Interface mutations in a nanobody designed against an XRE family regulator

The target was an XRE family transcriptional regulator from Actinomycetes, possibly a single domain of it.

Target sequence: MSKRVVTLRTPGDIGLALQQARLSQGLTQHDIAGQLGIPQSTVSEMESGKSTIYLRHLLEMARLSKLEISAEWDARAAAALDDSTGNSTDNSTDNAKQAHETRD

Starting nanobody, numbered sequentially rather than by an antibody scheme: QVQLQESGGGLVQPGGSLRLSCAASGDVSSIIGVGWYRQSPGKQRELVATIFNTGLIEHVYSVKGRFTISRENAKNAWYLQMNSLKPEDTGVYYCHARLTGGRHSWGQGTQVTVSS

The predicted pose of the binder on its target:
């Protein structure tokens, strides 16, 4: 199982990394929202990179100081992904996941 | 659906360089990132690098400083520049698109062989 590494420069980078890490664990936004006790819409905004002035300044200070902030997580290898022939199925399973994630 | 058309690859000596290319067609607006995975014989596919539409780059440690991933936005094309190649980089390299909703699409794969 390989570790994935990203360099985080913006609130958008952080949001996207959080989304990808969540997906790698098979979790929905609803699952995260429930565990944190916050609305699912708040989780969605965070994954889209919504930020505060504090966070923006923190990241800019890091940039100016040449401090690299990175994230690392274990994710499943591509072994669970479908056939590599280019016939990806945009199927009902993905739609059900999306519908489930947007409910509540 | 997203279709991925790959090119590049081949046989090189250790220390050599190769550049892989991947072009997307179809529902390209659903793409959130494109990158490469590689598979050695008898092993699972492993991530090499991905560049997301935001510019965020994800990679494995073993390619840091040697491989560079980039995107040419106007052409829906992505490139993996592989420098300082080592025998352990040998494998089939698959272009991989991450799509909205956790979906994905794969290219056909390109052989990269590093040996003297």
């Amino acid at each position: 199982m390989s570790k994935r590494v990203v360099t985080l420069r913006t609130p958008g980078d952080i949001g996207l990394a959080l989304q990808q890490a969540r997906l790698s664990q098979g979790l929905t936004q609803h699952d995260i929202a429930g565990q944190l006790g916050i609305p699912q819409s708040t989780v969605s905004e965070m994954e889209s990179g919504k930020s505060t002035i504090y966070l923006r300044h923190l990241l800019e200070m890091a940039r100016l100081s040449k401090l690299e902030i990175s994230a690392e997580w274990d994710a499943r290898a591509a072994a669970a992904l479908d056939d590599s022939t280019g016939n990806s199925t945009d199927n009902s399973t993905d739609n059900a996941k999306q519908a489930h994630e947007t409910r509540d | 659906q997203v279709q991925l058309q790959e090119s590049g690859g081949g046989l090189v000596q250790p220390g050599g360089s190769l550049r892989l290319s991947c072009a997307a067609s179809g529902d390209v607006s659903s793409i959130i990132g494109v990158g490469w995975y590689r598979q050695s014989p008898g092993k699972q596919r492993e991530l090499v690098a991905t560049i997301f539409n935001t510019g965020l780059i994800e990679h494995v440690y073993s390619v840091k400083g040697r491989f560079t991933i980039s995107r040419e936005n106007a052409k829906n094309a992505w490139y993996l520049q592989m420098n300082s190649l080592k025998p352990e980089d040998t494998g089939v390299y698959y272009c991989h698109a991450r799509l909205t909703g956790g979906r994905h699409s794969w290219g056909q794969g390109t052989q990269v062989t590093v040996s003297s």

Every structure and every judgement of binding described here came from prediction, not from measurement.

(1) The mutation H59K, in CDR2, was predicted to weaken binding relative to the starting design. Neither the histidine parent nor the lysine mutant could be placed reliably on the target, so no contact explained the difference. The starting design was kept.

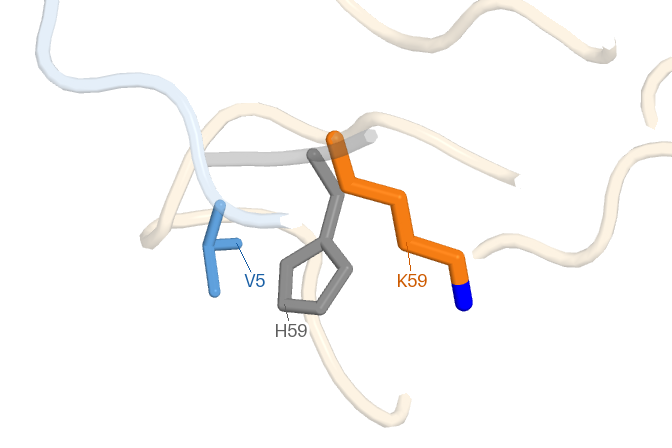
H59K is shown with target Val5, the old side chain in gray, the new one in orange and the target in blue. Here and below, any dashes link polar atoms that lie close in one sampled model; a bond that most other predictions lack is treated as absent in the text.

(2) A mutant combining I57T and E58I in CDR2 with R103S and H104G in CDR3 was less likely to bind, by the model, and was set aside. Its position on the target remained uncertain, and the decline could not be assigned to any one mutation.

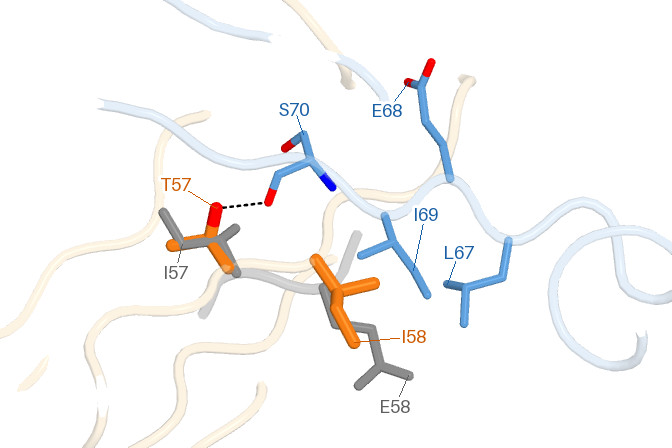
E58I and I57T are shown with target Leu67, Glu68, Ile69 and Ser70, the old binder overlaid on the new pose.

(3) L56W, in CDR2, was predicted to be damaging and was not kept. It exchanged a branched aliphatic side chain for a much larger indole, but without a dependable complex for either design the cause stayed unclear.

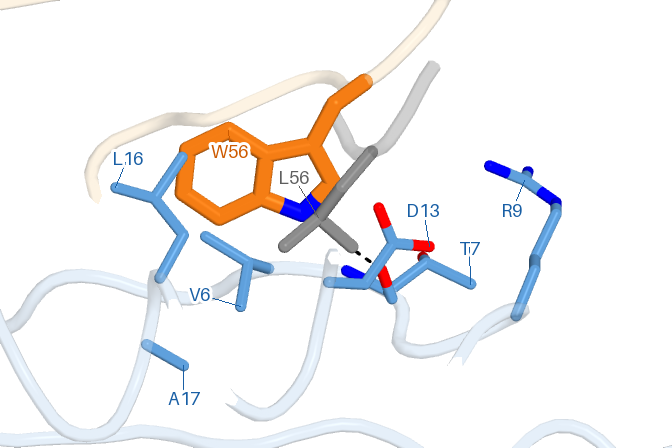
L56W is shown among target Val6, Thr7, Arg9, Asp13, Leu16 and Ala17.

(4) I57V and H59M in CDR2, together with R98P and T100R in CDR3, were predicted to be advantageous, and this mutant became the best design so far. A defined binding mode emerged, in which binder Met59 formed a main-chain hydrogen bond with Val5 on a target strand, while binder Val57 brushed target Val5, Val6 and Thr7. Pro98 and Arg100 of the binder made no persistent contact. Since a backbone bond does not require methionine and all four mutations came together, none could be credited individually.

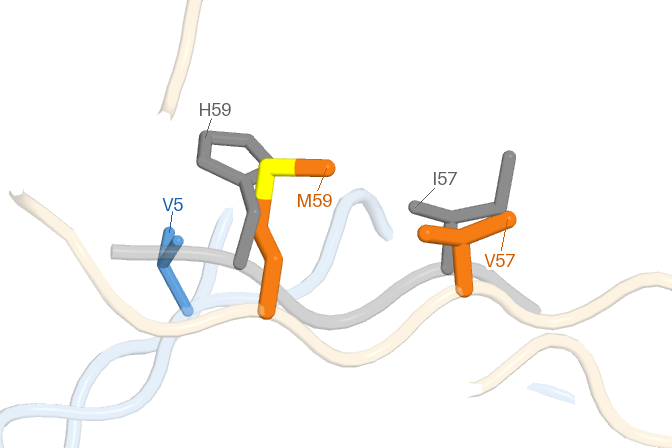
H59M and I57V are shown with target Val5.

(5) With E58I alone added to CDR2, the nanobody was predicted to bind more tightly, and the mutation was carried forward. Binder Glu58 had formed a salt bridge with target Arg4 and lain against Val6 and Trp73. In a shifted pose, Ile58 gave up the salt bridge but rested against target Arg4, Val6, Gln20 and Trp73. A branched hydrocarbon probably suited the valine and tryptophan surface better than a carboxylate, which is costly to remove from water. The same mutation had been part of mutant 2, a reminder that a combination says little about each of its members.

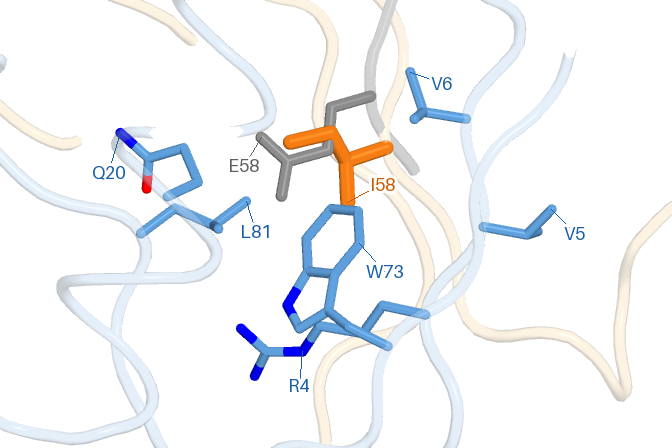
E58I is shown with target Arg4, Val5, Val6, Gln20, Trp73 and Leu81.

(6) F52Y, V57D and I58Q in CDR2, with P98V in CDR3, were predicted to be severely damaging and were discarded. In the best design so far, binder Phe52 lay on target helix residues Leu16 and Gln20, Val57 grazed the target strand, Ile58 covered the patch around target Trp73, and Pro98 met target Leu81. The mutant had no reliable placement. Added polarity against a largely nonpolar surface was a plausible cause, although no mutation was isolated.

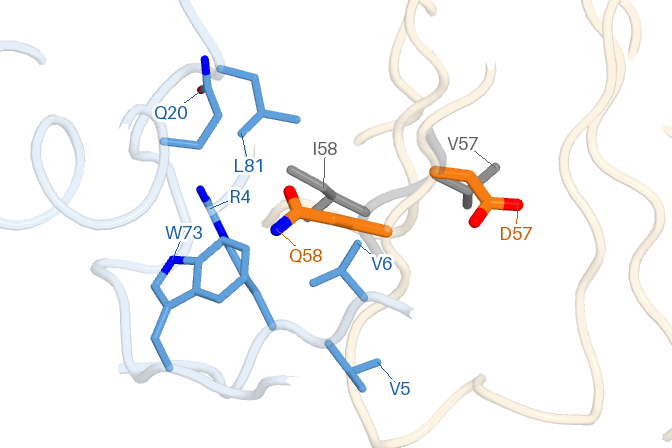
I58Q and V57D are overlaid on the earlier pose, with target Arg4, Val5, Val6, Gln20, Trp73 and Leu81.

(7) By the model, G55F in CDR2 made binding far less likely, so glycine stayed. Binder Gly55 had only skimmed target Arg9, yet with phenylalanine the binding mode dissolved. The loop may have needed a backbone conformation favored by glycine, or lacked room for a ring.

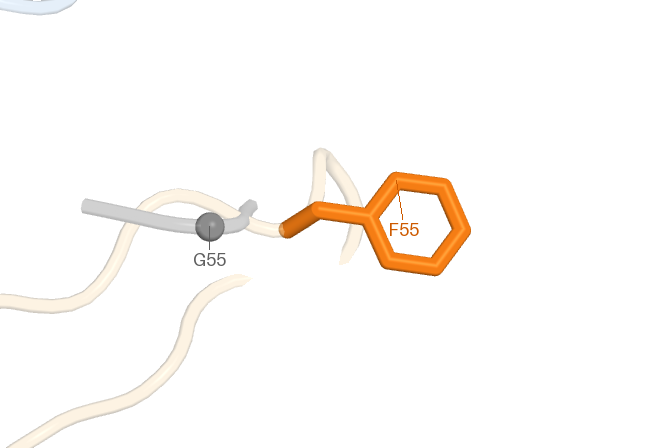
G55F is shown in close-up, with no target residue near enough to be drawn.

(8) The mutant carrying T50S and M59F in CDR2 and L99F and R100I in CDR3 was predicted to bind much more weakly and was dropped. Of the original binder residues, only Met59 had a steady contact, its backbone bond to target Val5. The mutant could not be positioned with confidence, and the contacts did not reveal why.

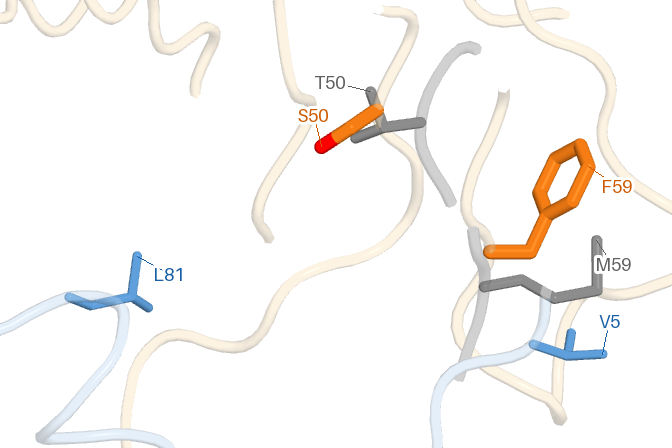
M59F and T50S are shown with target Val5 and Leu81.

(9) T50D, in CDR2, was predicted to be damaging, and threonine was retained. Neither residue held a lasting target contact at this stage, but the pose moved, bringing binder Ile32 against target Lys97. The added charge may have acted indirectly, by disturbing the nanobody's own binding face.

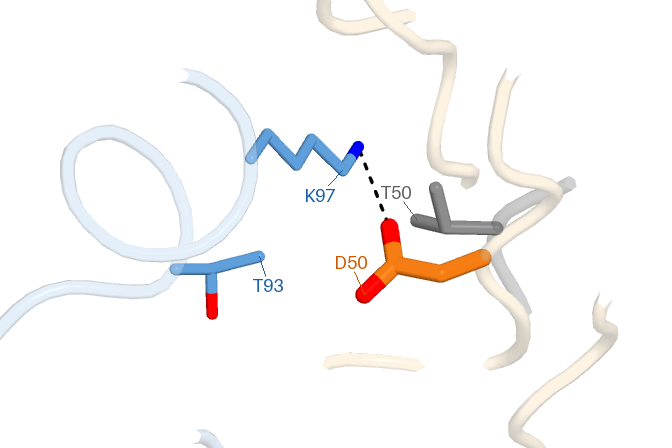
T50D is shown with target Thr93 and Lys97, the old binder overlaid on the new pose.

(10) G102S, in CDR3, was predicted to be strongly advantageous and entered the best design so far. Binder Gly102 had made no consistent contact, whereas Ser102 lightly touched Asp82 and Asp83 in a target loop, and binder framework residue Tyr37 gained packing against target Ala80. These changes were modest for so large an effect. Serine, being less flexible than glycine, may have steadied CDR3 in a shape that suited this loop.

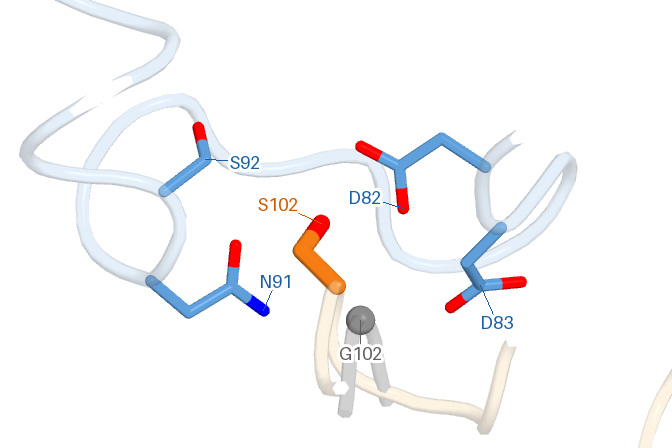
G102S is shown with target Asp82, Asp83, Asn91 and Ser92.

(11) H96W, at the base of CDR3, gave a mutant predicted to bind far more weakly, and it was not pursued. Binder His96 had grazed target Ala80 and Leu81, while Trp96 made no stable contact. As the pose shifted, binder Tyr37 lost its hydrogen bonds to the backbone of target Ala79 and Leu81, and binder Ile32 left target Asp83. New packing of binder Ile58 on target Arg4 and binder His104 on target Gly86 did not compensate. The bulky indole probably displaced the target loop.

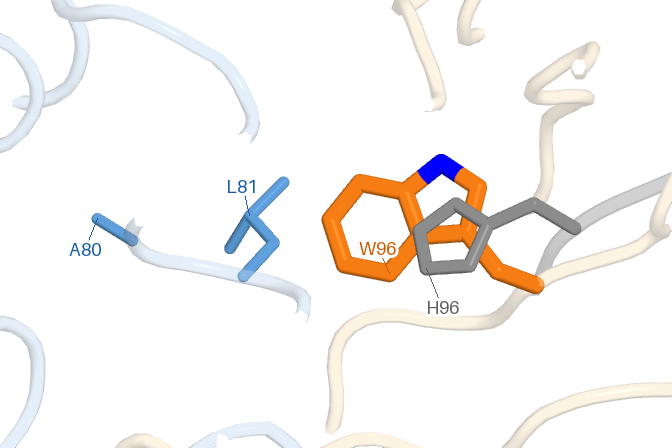
H96W is shown with target Ala80 and Leu81.

(12) Together, I32T in CDR1, F52S and L56A in CDR2, and G101T in CDR3 were predicted to be highly damaging, and none was kept. Binder Ile32 had rested on target Asp83, to which the backbone of binder Gly101 was hydrogen-bonded. Phe52 had covered target Leu16, Gln20 and Leu81, and Leu56 had met target Val6, Asp13 and Leu16. No credible complex remained. Shrinking the CDR2 side chains presumably removed hydrophobic packing, though the other mutations may also have contributed.

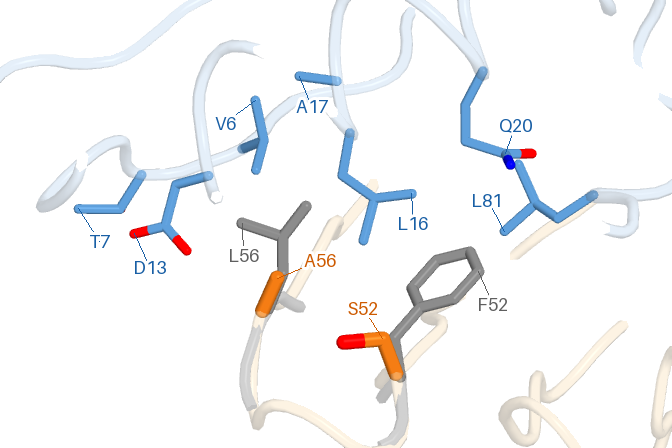
L56A and F52S are overlaid on the earlier pose, with target residues including Val6, Asp13, Leu16, Gln20 and Leu81.

(13) The CDR3 mutant H104R was much less likely to bind, by the model, and histidine stayed. Binder His104 had lain against target Asp82, and Arg104 formed a salt bridge with it. Elsewhere, binder Ile58 gained target Arg4 but lost Leu81, and binder Tyr37 lost its packing on target Ala80. The charge pair apparently did not repay the loss of nonpolar contact with the loop.

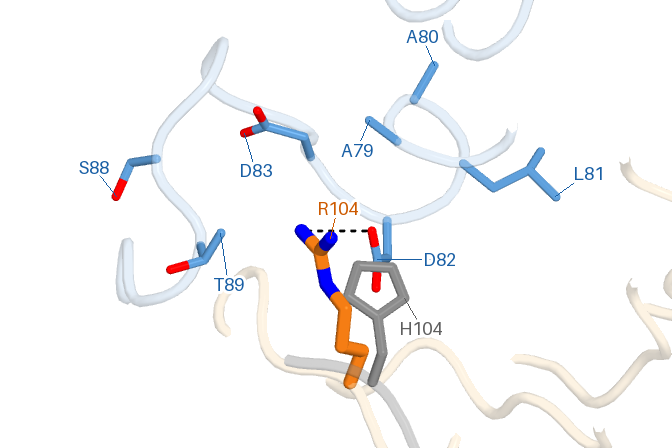
H104R is shown with target Ala79 to Asp83, Ser88 and Thr89.

(14) V57P, in CDR2, was predicted to weaken binding greatly and was rejected. Binder Val57 had made only glancing contact with target Val5, Val6 and Thr7, yet the mutant lacked a trustworthy pose. Proline restricts the backbone and has no amide hydrogen, so it may have distorted the segment that pairs with the target strand.

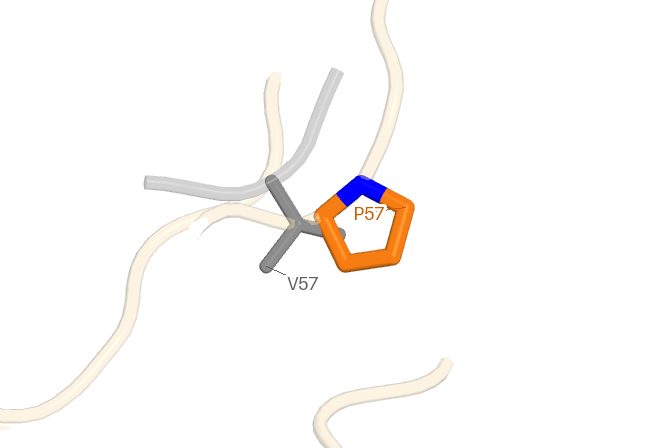
V57P is overlaid on the earlier pose, with no target residue near enough to be drawn.

(15) R100N, in CDR3, was predicted to be damaging, so arginine was kept. Binder Arg100 had lightly touched target Asp83 and Thr85, whereas Asn100 reached only Asp83. The shorter, neutral side chain probably offered less attraction to this acidic loop.

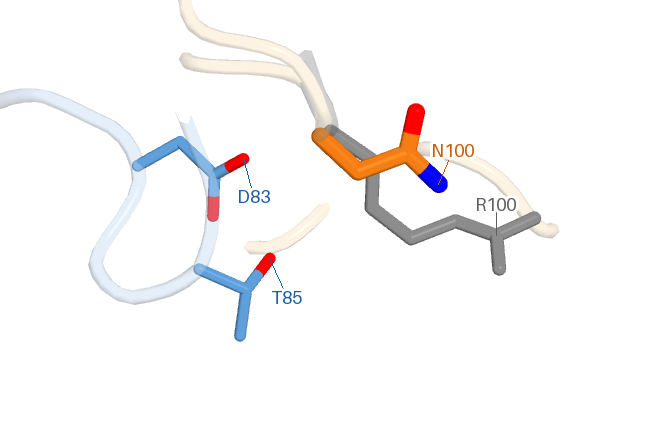
R100N is shown with target Asp83 and Thr85.

(16) R100G, at the same position, was predicted to bind far more weakly than the best design so far and was discarded. Glycine kept none of arginine's light contacts, and the pose changed. Binder Ile32 left target Asp83, and binder Tyr37 lost both its hydrogen bond to target Ala79 and its packing on Ala80, although binder Ile58 and Trp106 gained target Arg4 and Leu81, respectively. Like asparagine, glycine removed the charge, but it may also have loosened CDR3, which would explain the larger penalty.

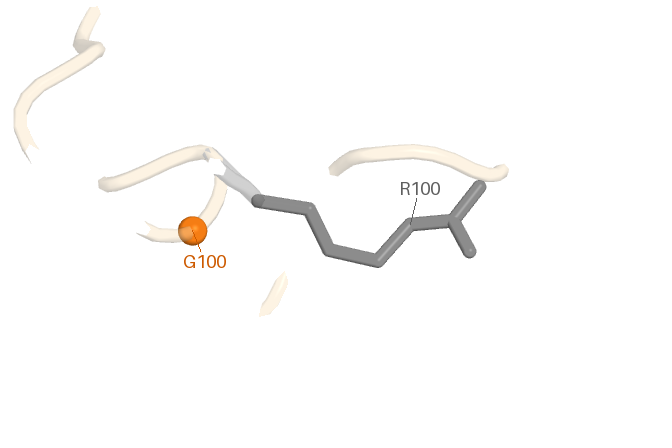
R100G is shown with the old binder overlaid on the new pose and no target residue near enough to be drawn.

(17) Combining T54G, V57I and M59F in CDR2 with H104N in CDR3 made binding much less likely, by the model, and the set was dropped. Binder Thr54 and Val57 had skimmed target Leu16 and the target strand, respectively, while Met59 bonded to the backbone of target Val5 and His104 met target Asp82. The mutant's placement was uncertain. It shared M59F with mutant 8, but that mutation was never tested alone.

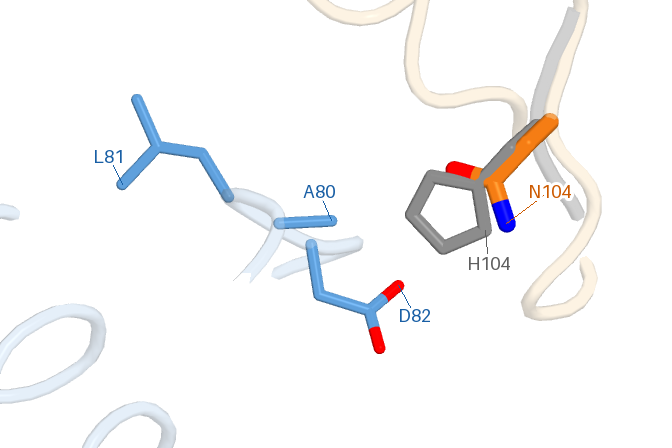
H104N is overlaid on the earlier pose, with target Ala80, Leu81 and Asp82.

(18) L56Y, in CDR2, was predicted to be severely damaging, and leucine remained. Binder Leu56 had fitted between Val6 on the target strand and Asp13 and Leu16 on the target helix, whereas tyrosine left no well-defined complex. A large, rigid ring may not fit there, which would agree with the earlier result for L56W.

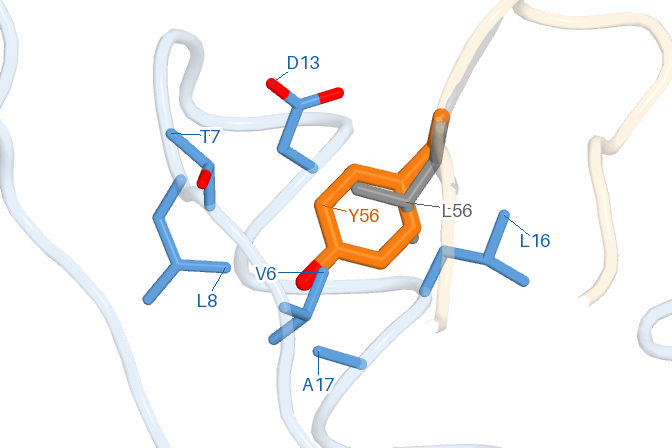
L56Y is overlaid on the earlier pose, with target Val6, Thr7, Leu8, Asp13, Leu16 and Ala17.

The best design overall was mutant 10, which carried I57V, E58I, H59M, R98P, T100R and G102S. It was predicted to bind far more tightly than the starting design, although its interface was modelled with only moderate confidence.

Final sequence: QVQLQESGGGLVQPGGSLRLSCAASGDVSSIIGVGWYRQSPGKQRELVATIFNTGLVIMVYSVKGRFTISRENAKNAWYLQMNSLKPEDTGVYYCHAPLRGSRHSWGQGTQVTVSS

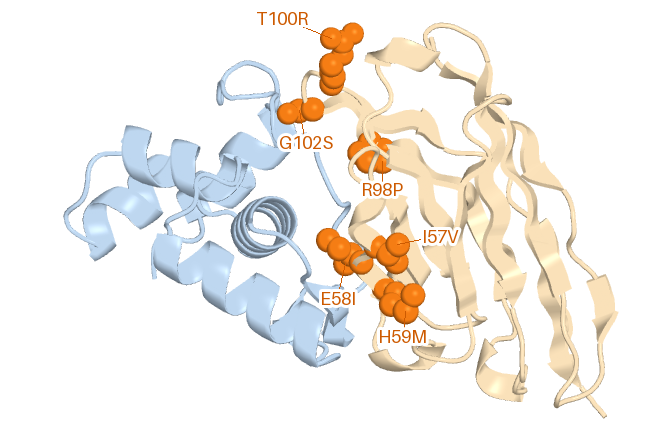
The final complex is shown with the target in pale blue, the binder in pale orange and the side chains that differ from the start as orange spheres.

The predictions favored a binder that paired with the target's N-terminal strand and covered the adjacent nonpolar surface. Binder Met59 and Tyr61 made backbone bonds to target Val5 and Lys3, respectively. Nearby, the preferred binder side chains were aromatic Phe52 against target Leu16 and Gln20, aliphatic Leu56 between strand and helix, and Ile58, rather than glutamate, against target Val6 and Trp73.

They also favored a hold on the target loop from Ala77 to Asp83. Binder framework residues Tyr37, Arg45 and Leu47 bonded to its backbone, while binder Leu47, Thr50, Phe52 and Ile58 surrounded target Leu81. Binder Ile32, Pro98, Gly101 and His104 met the loop's aspartates, and in CDR3 the model preferred a long, positive side chain at position 100, serine over glycine at 102 and histidine over arginine at 104. The binder changes it disfavored were large rings at 55, 56 and 96, proline at 57, aspartate at 50 and glycine at 100, along with salt bridges gained at the expense of nonpolar packing.